The target is a toxin from the Microgenomates group, possibly a single domain of the full protein.

Target sequence: MVFKFKYNVSFDSDKNTLLKETRGMSFEDLLDLVYNGKVLDNIEHNNLKKHPNQSVLIIKTTGYVYAMPYVIDDKKKMIFLKTAYPSHNLTKKYAKNNTG

The site combines the target's N-terminal segment with nearby strands and loops, presenting aromatic and aliphatic side chains bordered by charged ones. The binder is a nanobody, numbered sequentially along its chain like the target, without an antibody numbering scheme.

Starting nanobody: QVQLVESGGGSVQAGGSLRLSCAASGNISSIRALGWFRQAPGKEREGVAALSTVFDITYYADSVKGRFTVSLDNAKNTVYLQMNSLKPEDTALYYCAATYSLPLNVARVFRADWYWGQGTQVTVSA

In silico complex, binder last:
């Protein structure tokens, strides 16, 4: 048996197109930020008993903080990106966390 | 529970290199990060390097950046720490470590709930 780390990432292509059209930001763009150290936080789902593999990445961009909900499938070694959105409230919350 | 077995420690002169190995077994399918901590005599244990098993992200303490490299051999269930340009202040007991939480934030990565092995000694002489 072999470790199968480095999970494959997937998302709905229609959702990605909509995201790019409405926000100018694709899932690929957000993943590039994740891999370049722009993750501010990773928040597990509030109801962990029913959704233990759901979480939200909090990602710093040039203007906004984005939330990107995702699901981990350990059996398939896959991550499914559900959506992404900029958040005024998260931008305010994490602006103070940037003062080191 | 995960089982972690370190090897590859030893003595080396300053400027030298060592490669530490850590074989992981047991409950490994849900590991979210693997890494290395160290404890010098009279000091608290500190994080050295880590990698996420999910998003393929690596982390390094500032004191080792550019000198140490953490890597994973999936085929052997083995994590490595390549240590180059070693300094006397790198002398410590080095622990392989694993966590089941997903520490994607660089400020929080070493504050997760880590499980660690028994350690392997690295001694760097001037």
């Amino acid at each position: 048996m072999v470790f199968k780390f480095k999970y494959n990432v997937s998302f709905d292509s229609d959702k990605n197109t909509l995201l790019k059209e409405t926000r100018g930001m694709s899932f690929e763009d957000l993943l590039d930020l994740v891999y370049n150290g722009k993750v501010l936080d990773n928040i597990e789902h509030n109801n962990l008993k029913k959704h233990p593999n759901q979480s939200v990445l909090i990602i710093k961009t040039t203007g906004y903080v984005y939330a990107m909900p995702y699901v981990i499938d350990d059996k398939k070694k896959m991550i499914f990106l559900k959506t992404a959105y900029p958040s005024h409230n998260l931008t305010k919350k994490y602006a103070k966390n940037n003062t080191g | 529970q995960v089982q972690l077995v370190e090897s590859g420690g030893g003595s080396v002169q300053a400027g030298g290199s060592l490669r530490l190995s850590c074989a992981a077994s047991g409950n490994i399918s849900s590991i979210r990060a693997l890494g290395w901590f160290r404890q010098a005599p009279g000091k608290e244990r500190e994080g050295v390097a880590a990698l996420s098993t999910v998003f393929d992200i690596t982390y390094y303490a500032d004191s080792v950046k550019g000198r140490f490299t953490v890597s994973l051999d999936n085929a052997k269930n083995t994590v490595y720490l390549q240590m180059n340009s070693l300094k006397p202040e790198d002398t410590a007991l080095y622990y392989c470590a694993a966590t089941y939480s997903l520490p994607l934030n660089v400020a929080r990565v070493f504050r997760a709930d880590w499980y660690w092995g028994q350690g392997t000694q690295v001694t760097v002489s001037a």

All structures and binding effects described here are predictions, and none has been measured. Each candidate is built on and compared with the template, the best design up to that point. Initially, CDR1 reaches target D74, CDR2 covers a hydrophobic patch including target Y35 and I79, and CDR3 lies along target V39 to N42.

The first candidate is F55->S/L104->I/R108->G. In CDR2, F55 rests against target Y35, L57, Y70 and I79; in CDR3, L104 touches target V39 and N42, and R108 forms a salt bridge with target D41. Predicted binding is much weaker, and no reliable pose emerges. Removing both an aromatic anchor and a charge pair probably costs too much.

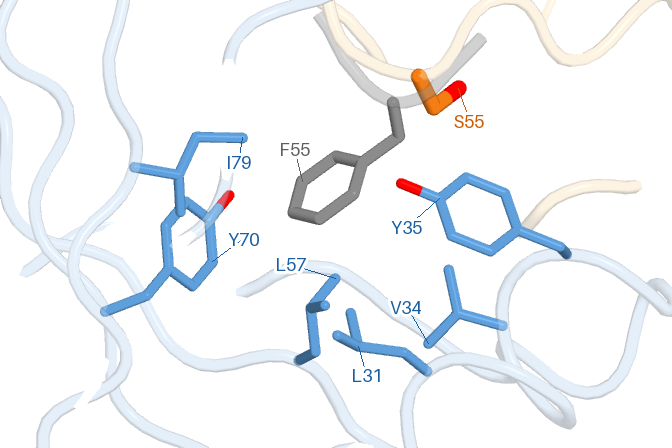
F55->S is overlaid on the template's pose near target Y35, L57, Y70 and I79, with the old side chain gray, the new one orange and target residues blue. Here and below, any dashes link polar atoms that lie close in one sampled model; some don't hold up in repeat predictions, and the text doesn't count them.

S52->P/N105->E/R108->L alters a CDR2 serine without lasting contacts, the N105 hydrogen bond to the backbone of target L40, and the R108 salt bridge. Predicted affinity falls sharply, leaving the binder's position uncertain. Exchanging positive for negative charge near target D41 may be unfavorable, and proline may distort CDR2.

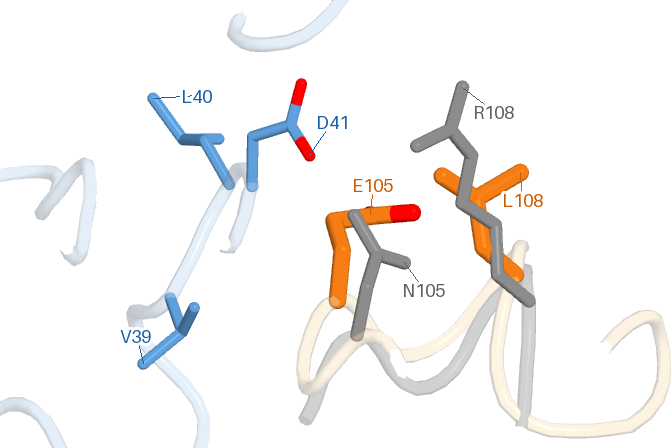
N105->E and R108->L are shown beside target V39, L40 and D41.

S101->V/V106->E/R111->K changes CDR3 residues that have no persistent contact with the target. Predicted binding is stronger, and this candidate becomes the template. The new side chains make no lasting contacts either, but L102 gains target N42 and L104 gains target D41. The R108 salt bridge is lost, and the N105 hydrogen bond moves from target L40 to V39. An indirect adjustment of the loop is plausible, although the contacts do not explain the gain.

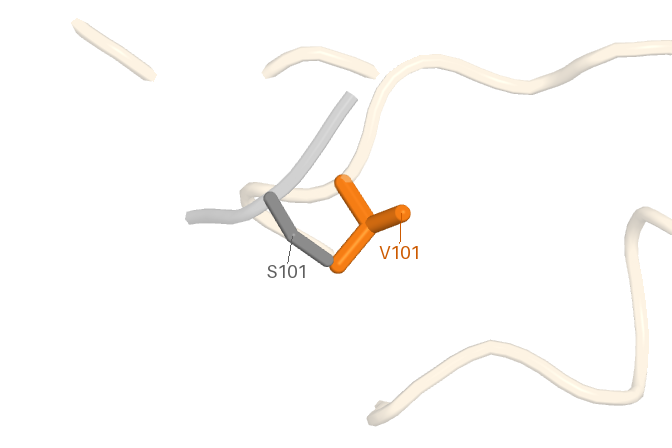
S101->V is shown, with no target residue close enough to draw.

In S29->D/I57->R/N105->L, the original CDR1 serine grazes target Y7 and D74, I57 in CDR2 leans on target V34 and Y35, and N105 bonds to the target V39 backbone. The combination is expected to hurt binding. The pose shifts: R57 meets target M1 and F3 and hydrogen-bonds to the V2 backbone, while L105 touches target D41. Binder S52 and V54 gain backbone bonds to target K6, but V54 leaves target Y7 and I79. That lost packing, or placing D29 near the acidic target D74, may outweigh the gains.

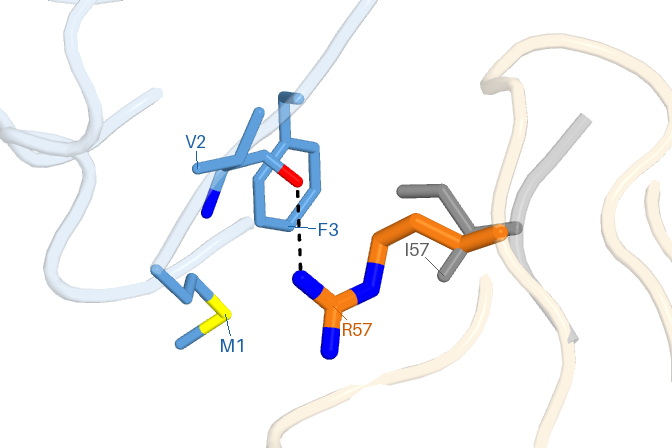
I57->R is shown near target M1, V2 and F3, with the old binder superposed on the new pose.

Next comes T53->L/L104->N/N105->L. T53 brushes target K6 and Y7, L104 lies against target V39, D41 and N42, and N105 holds its backbone bond. These mutations are predicted to weaken binding greatly, and the complex cannot be placed with confidence. A polar asparagine may be a poor substitute for the packing of L104.

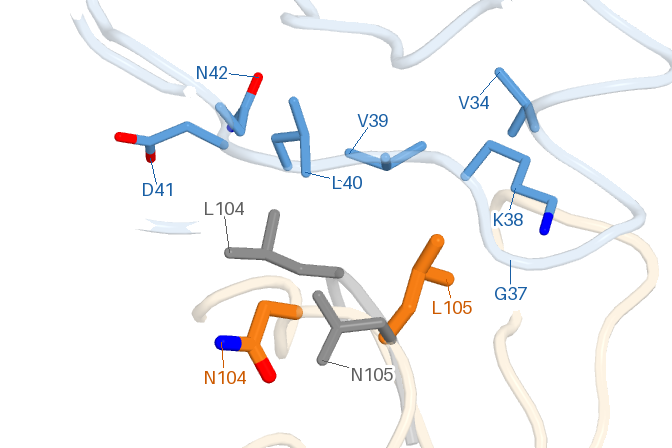
L104->N and N105->L are overlaid on the template's pose near target V39, L40, D41 and N42.

F55->L/D56->E/L104->I replaces residues touching target V34, Y35 and I79 (F55), K4 (D56), and V39, D41 and N42 (L104). Predicted binding is far weaker, with no dependable pose. Each mutation preserves chemical class, which suggests that side-chain shape matters at one or more of these positions.

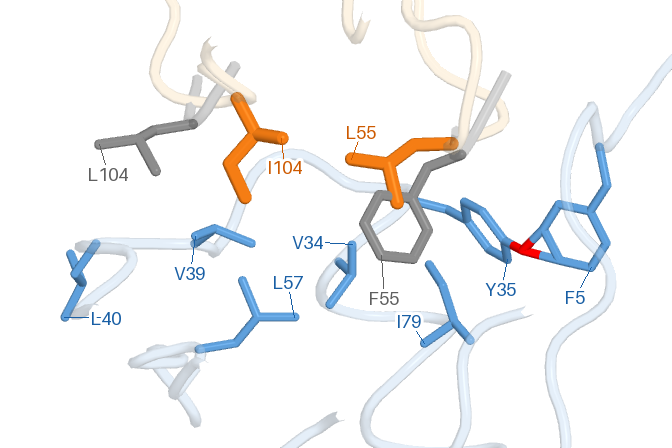
L104->I and F55->L are overlaid on the template's pose near target V34, Y35, V39 and I79.

S29->D/S30->G/F55->V changes two serines at the edge of target D74, together with the phenylalanine on target V34, Y35 and I79. Predicted affinity falls. In a shifted pose, D29 pairs with target K75, V55 meets target F3, K4 and F5, and CDR2 gains backbone bonds to target K4 and K6. However, V54 loses target I79, I57 loses target Y35 and L102 loses target N42, so the new polar contacts apparently fail to repay the lost packing.

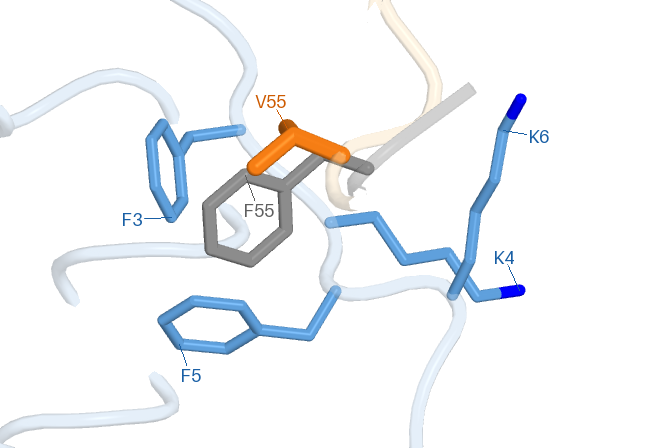
F55->V is shown near target F3, K4, F5 and K6, with the old binder superposed on the new pose.

A33->W/I57->R/N105->L involves a CDR1 alanine with no stable target contact, the isoleucine on target V34 and Y35, and the asparagine bonded to target V39. Predicted binding is much stronger, and the candidate is adopted as the template. The pose shifts, with R57 lying against target M1 and bonding to the V2 backbone, and L105 touching target M1 and D41. V54 trades target Y7 and I79 for F5, and both S52 and V54 form backbone bonds to target K6.

The earlier candidate with I57->R/N105->L carried S29->D in place of A33->W, so the difference lies in adding tryptophan, omitting aspartate, or both. W33 has no steady target contact, and any benefit presumably comes from supporting the binder's loops.

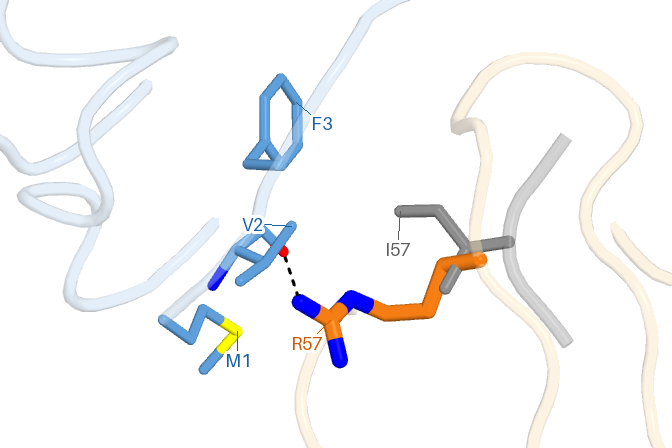
I57->R is shown beside target M1, V2 and F3, with the old binder superposed on the new pose.

In S30->H/R32->T/R57->Y, S30 skims target D74 and R57 holds target M1 and V2. R32, in CDR1, hydrogen-bonds to target N53, rests on I72 and forms a salt bridge with D74. The mutations are expected to hurt binding badly, and no trustworthy pose results. Threonine has neither the reach nor the charge of R32, a likely contributor alongside the loss of R57.

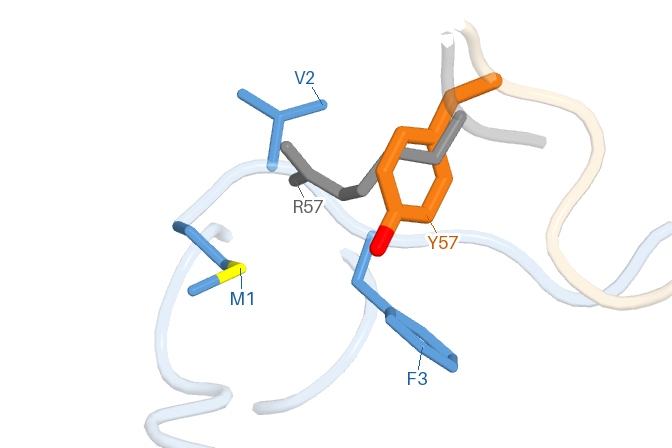
R57->Y is overlaid on the template's pose near target M1, V2 and F3.

F55->G/D56->N/P103->K acts on F55, now against target F3, F5 and N42; D56, which touches target K4 and pairs with its backbone; and P103, marginally near target E44. Predicted affinity drops steeply, and the binding mode is unresolved. Glycine probably leaves a gap beside the target's aromatic rings, while losing proline may loosen CDR3.

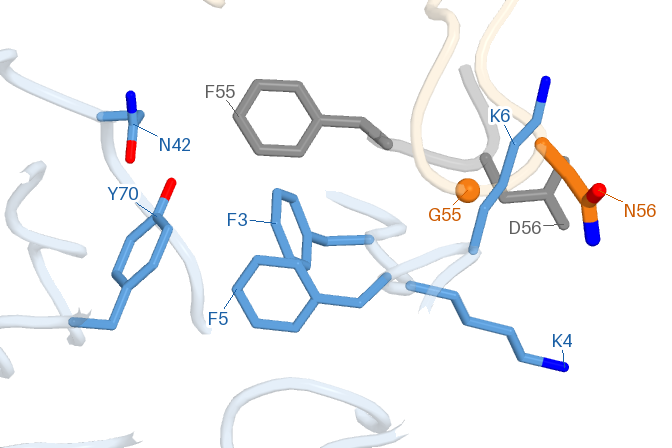
F55->G and D56->N are overlaid on the template's pose near target F3, K4, F5 and N42.

Another candidate carries R32->K/V54->A/L102->F. R32 engages target N53, I72 and D74, and V54 sits against target F5 and I72 while bonding to the K6 backbone. L102 touches target E44 and makes backbone hydrogen bonds with N42 and E44. Predicted binding is far weaker, without a credible pose. Lysine keeps the charge but not arginine's hydrogen-bonding geometry, alanine offers less surface, and phenylalanine may crowd the strand.

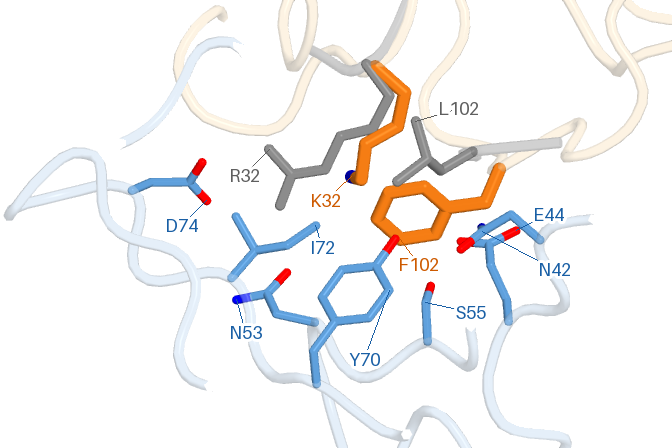
L102->F and R32->K are overlaid on the template's pose near target N42, E44, N53, I72 and D74.

With L51->I/S52->W/L102->R, the affected contacts are a glancing one from L51 to target K6, the S52 backbone bond to K6, and those of L102 with target N42 and E44. This set is predicted to weaken binding severely, and the arrangement of the complex is uncertain. Bulky replacements may obstruct the close approach that backbone bonds require.

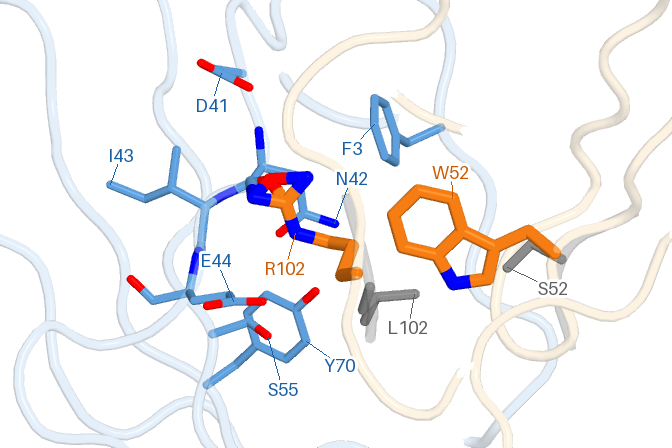
L102->R and S52->W are shown near target F3, N42, E44 and Y70.

T53->L/F55->M/L102->T replaces a threonine on the fringe of target K6 and Y7, the ring against target F3, F5 and N42, and the leucine beside target N42 and E44. Predicted affinity falls a long way, and no convincing pose is found. Methionine lacks a flat aromatic face and threonine branches close to the backbone, so either could spoil the fit.

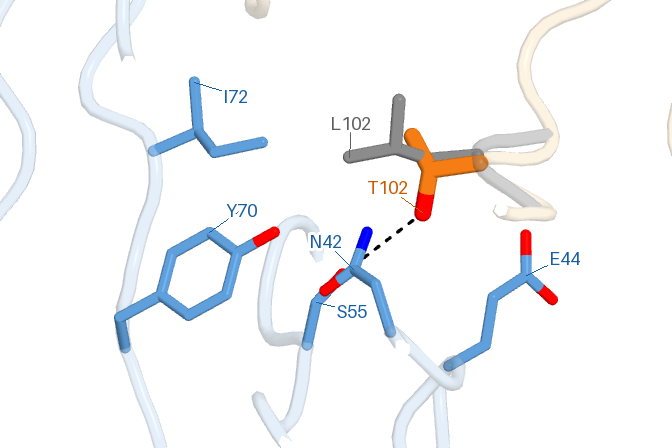
L102->T is shown near target N42, E44, S55, Y70 and I72.

S29->N/D56->N/L102->M changes residues that lie loosely near target D74, pair with target K4, and bond to target N42 and E44, respectively. Predicted binding is much weaker. N29 and N56 retain their predecessors' contacts. M102 keeps the bond to target N42 but leaves E44 for Y70 and I72, and R57 loses target M1. Losing the E44 bond and neutralizing an acid beside target K4 are both plausible causes.

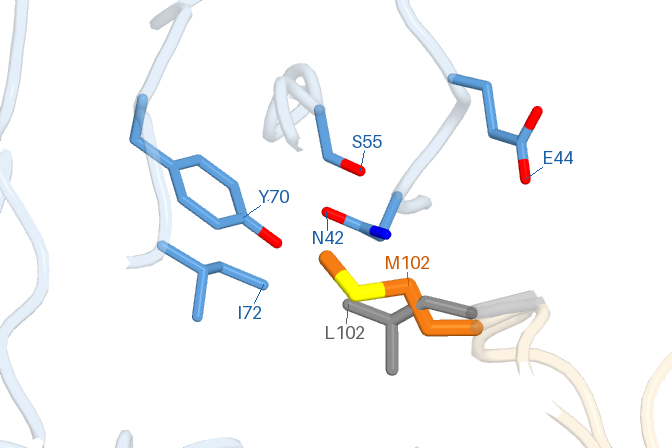
L102->M is shown among target N42, E44, S55, Y70 and I72.

In S29->Y/S30->R/L104->V, both serines start in only faint contact with target D74, whereas L104 nestles against target M1, F3, D41 and N42. The change is expected to hurt binding. Y29 and R30 remain peripheral, and the shorter V104 no longer reaches target M1. R57 exchanges target M1 for F3, and F55 exchanges target N42 for L57. Poorer coverage of the target's N-terminus may account for the decline.

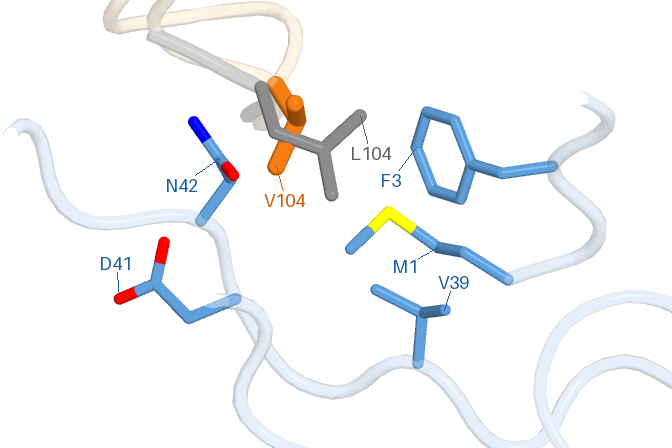
L104->V is shown near target M1, F3, V39, D41 and N42.

S30->T/R57->Y/R108->G alters the serine near target D74, the arginine on target M1 and V2, and R108, which in this template again forms a salt bridge with target D41. Predicted affinity falls sharply. T30 stays marginal, Y57 touches target M1 and F3 without the V2 hydrogen bond, and G108 makes no lasting contact. L102 also loses its bond to target E44, and L104 loses target M1. The arginines' missing polar interactions are the likeliest cause, though their effects cannot be separated.

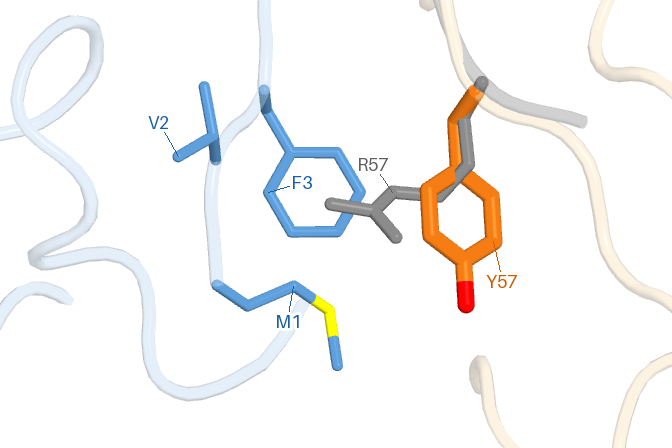
R57->Y is shown beside target M1, V2 and F3.

The best design carries A33->W/I57->R/S101->V/N105->L/V106->E/R111->K. Its interface is modelled with confidence, and its predicted binding is far stronger than that of the starting nanobody.

Final nanobody: QVQLVESGGGSVQAGGSLRLSCAASGNISSIRWLGWFRQAPGKEREGVAALSTVFDRTYYADSVKGRFTVSLDNAKNTVYLQMNSLKPEDTALYYCAATYVLPLLEARVFKADWYWGQGTQVTVSA

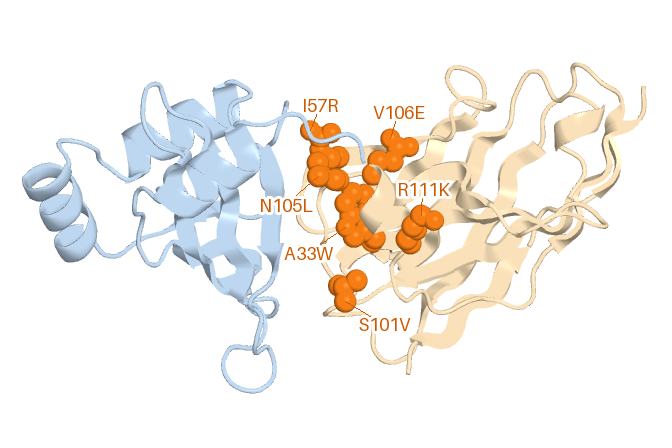
The final complex is shown with the target pale blue, the binder pale orange and side chains that differ from the start as orange spheres.

For this target, the predictions favor backbone hydrogen bonds from binder S52, V54 and D56 to target K4 and K6, and from L102 to target N42 and E44. Hydrophobic side chains fill in around these bonds: valine at 54 and phenylalanine at 55 against target F5 and its neighbors, valine at 101 and leucine at 102 beside target E44, and leucines at 104 and 105 against target M1 and D41. Arginines suit the margins, with R32 at target D74, R57 at the V2 backbone and R108 at D41. W33 accompanies the large predicted gain without a steady contact of its own.

The predictions argue against removing those arginines, giving up the ring at binder position 55, or reshaping L102 and L104, even conservatively. No candidate that changes S29 or S30 improves predicted binding. Because every candidate combines mutations, these preferences for individual positions remain inferences.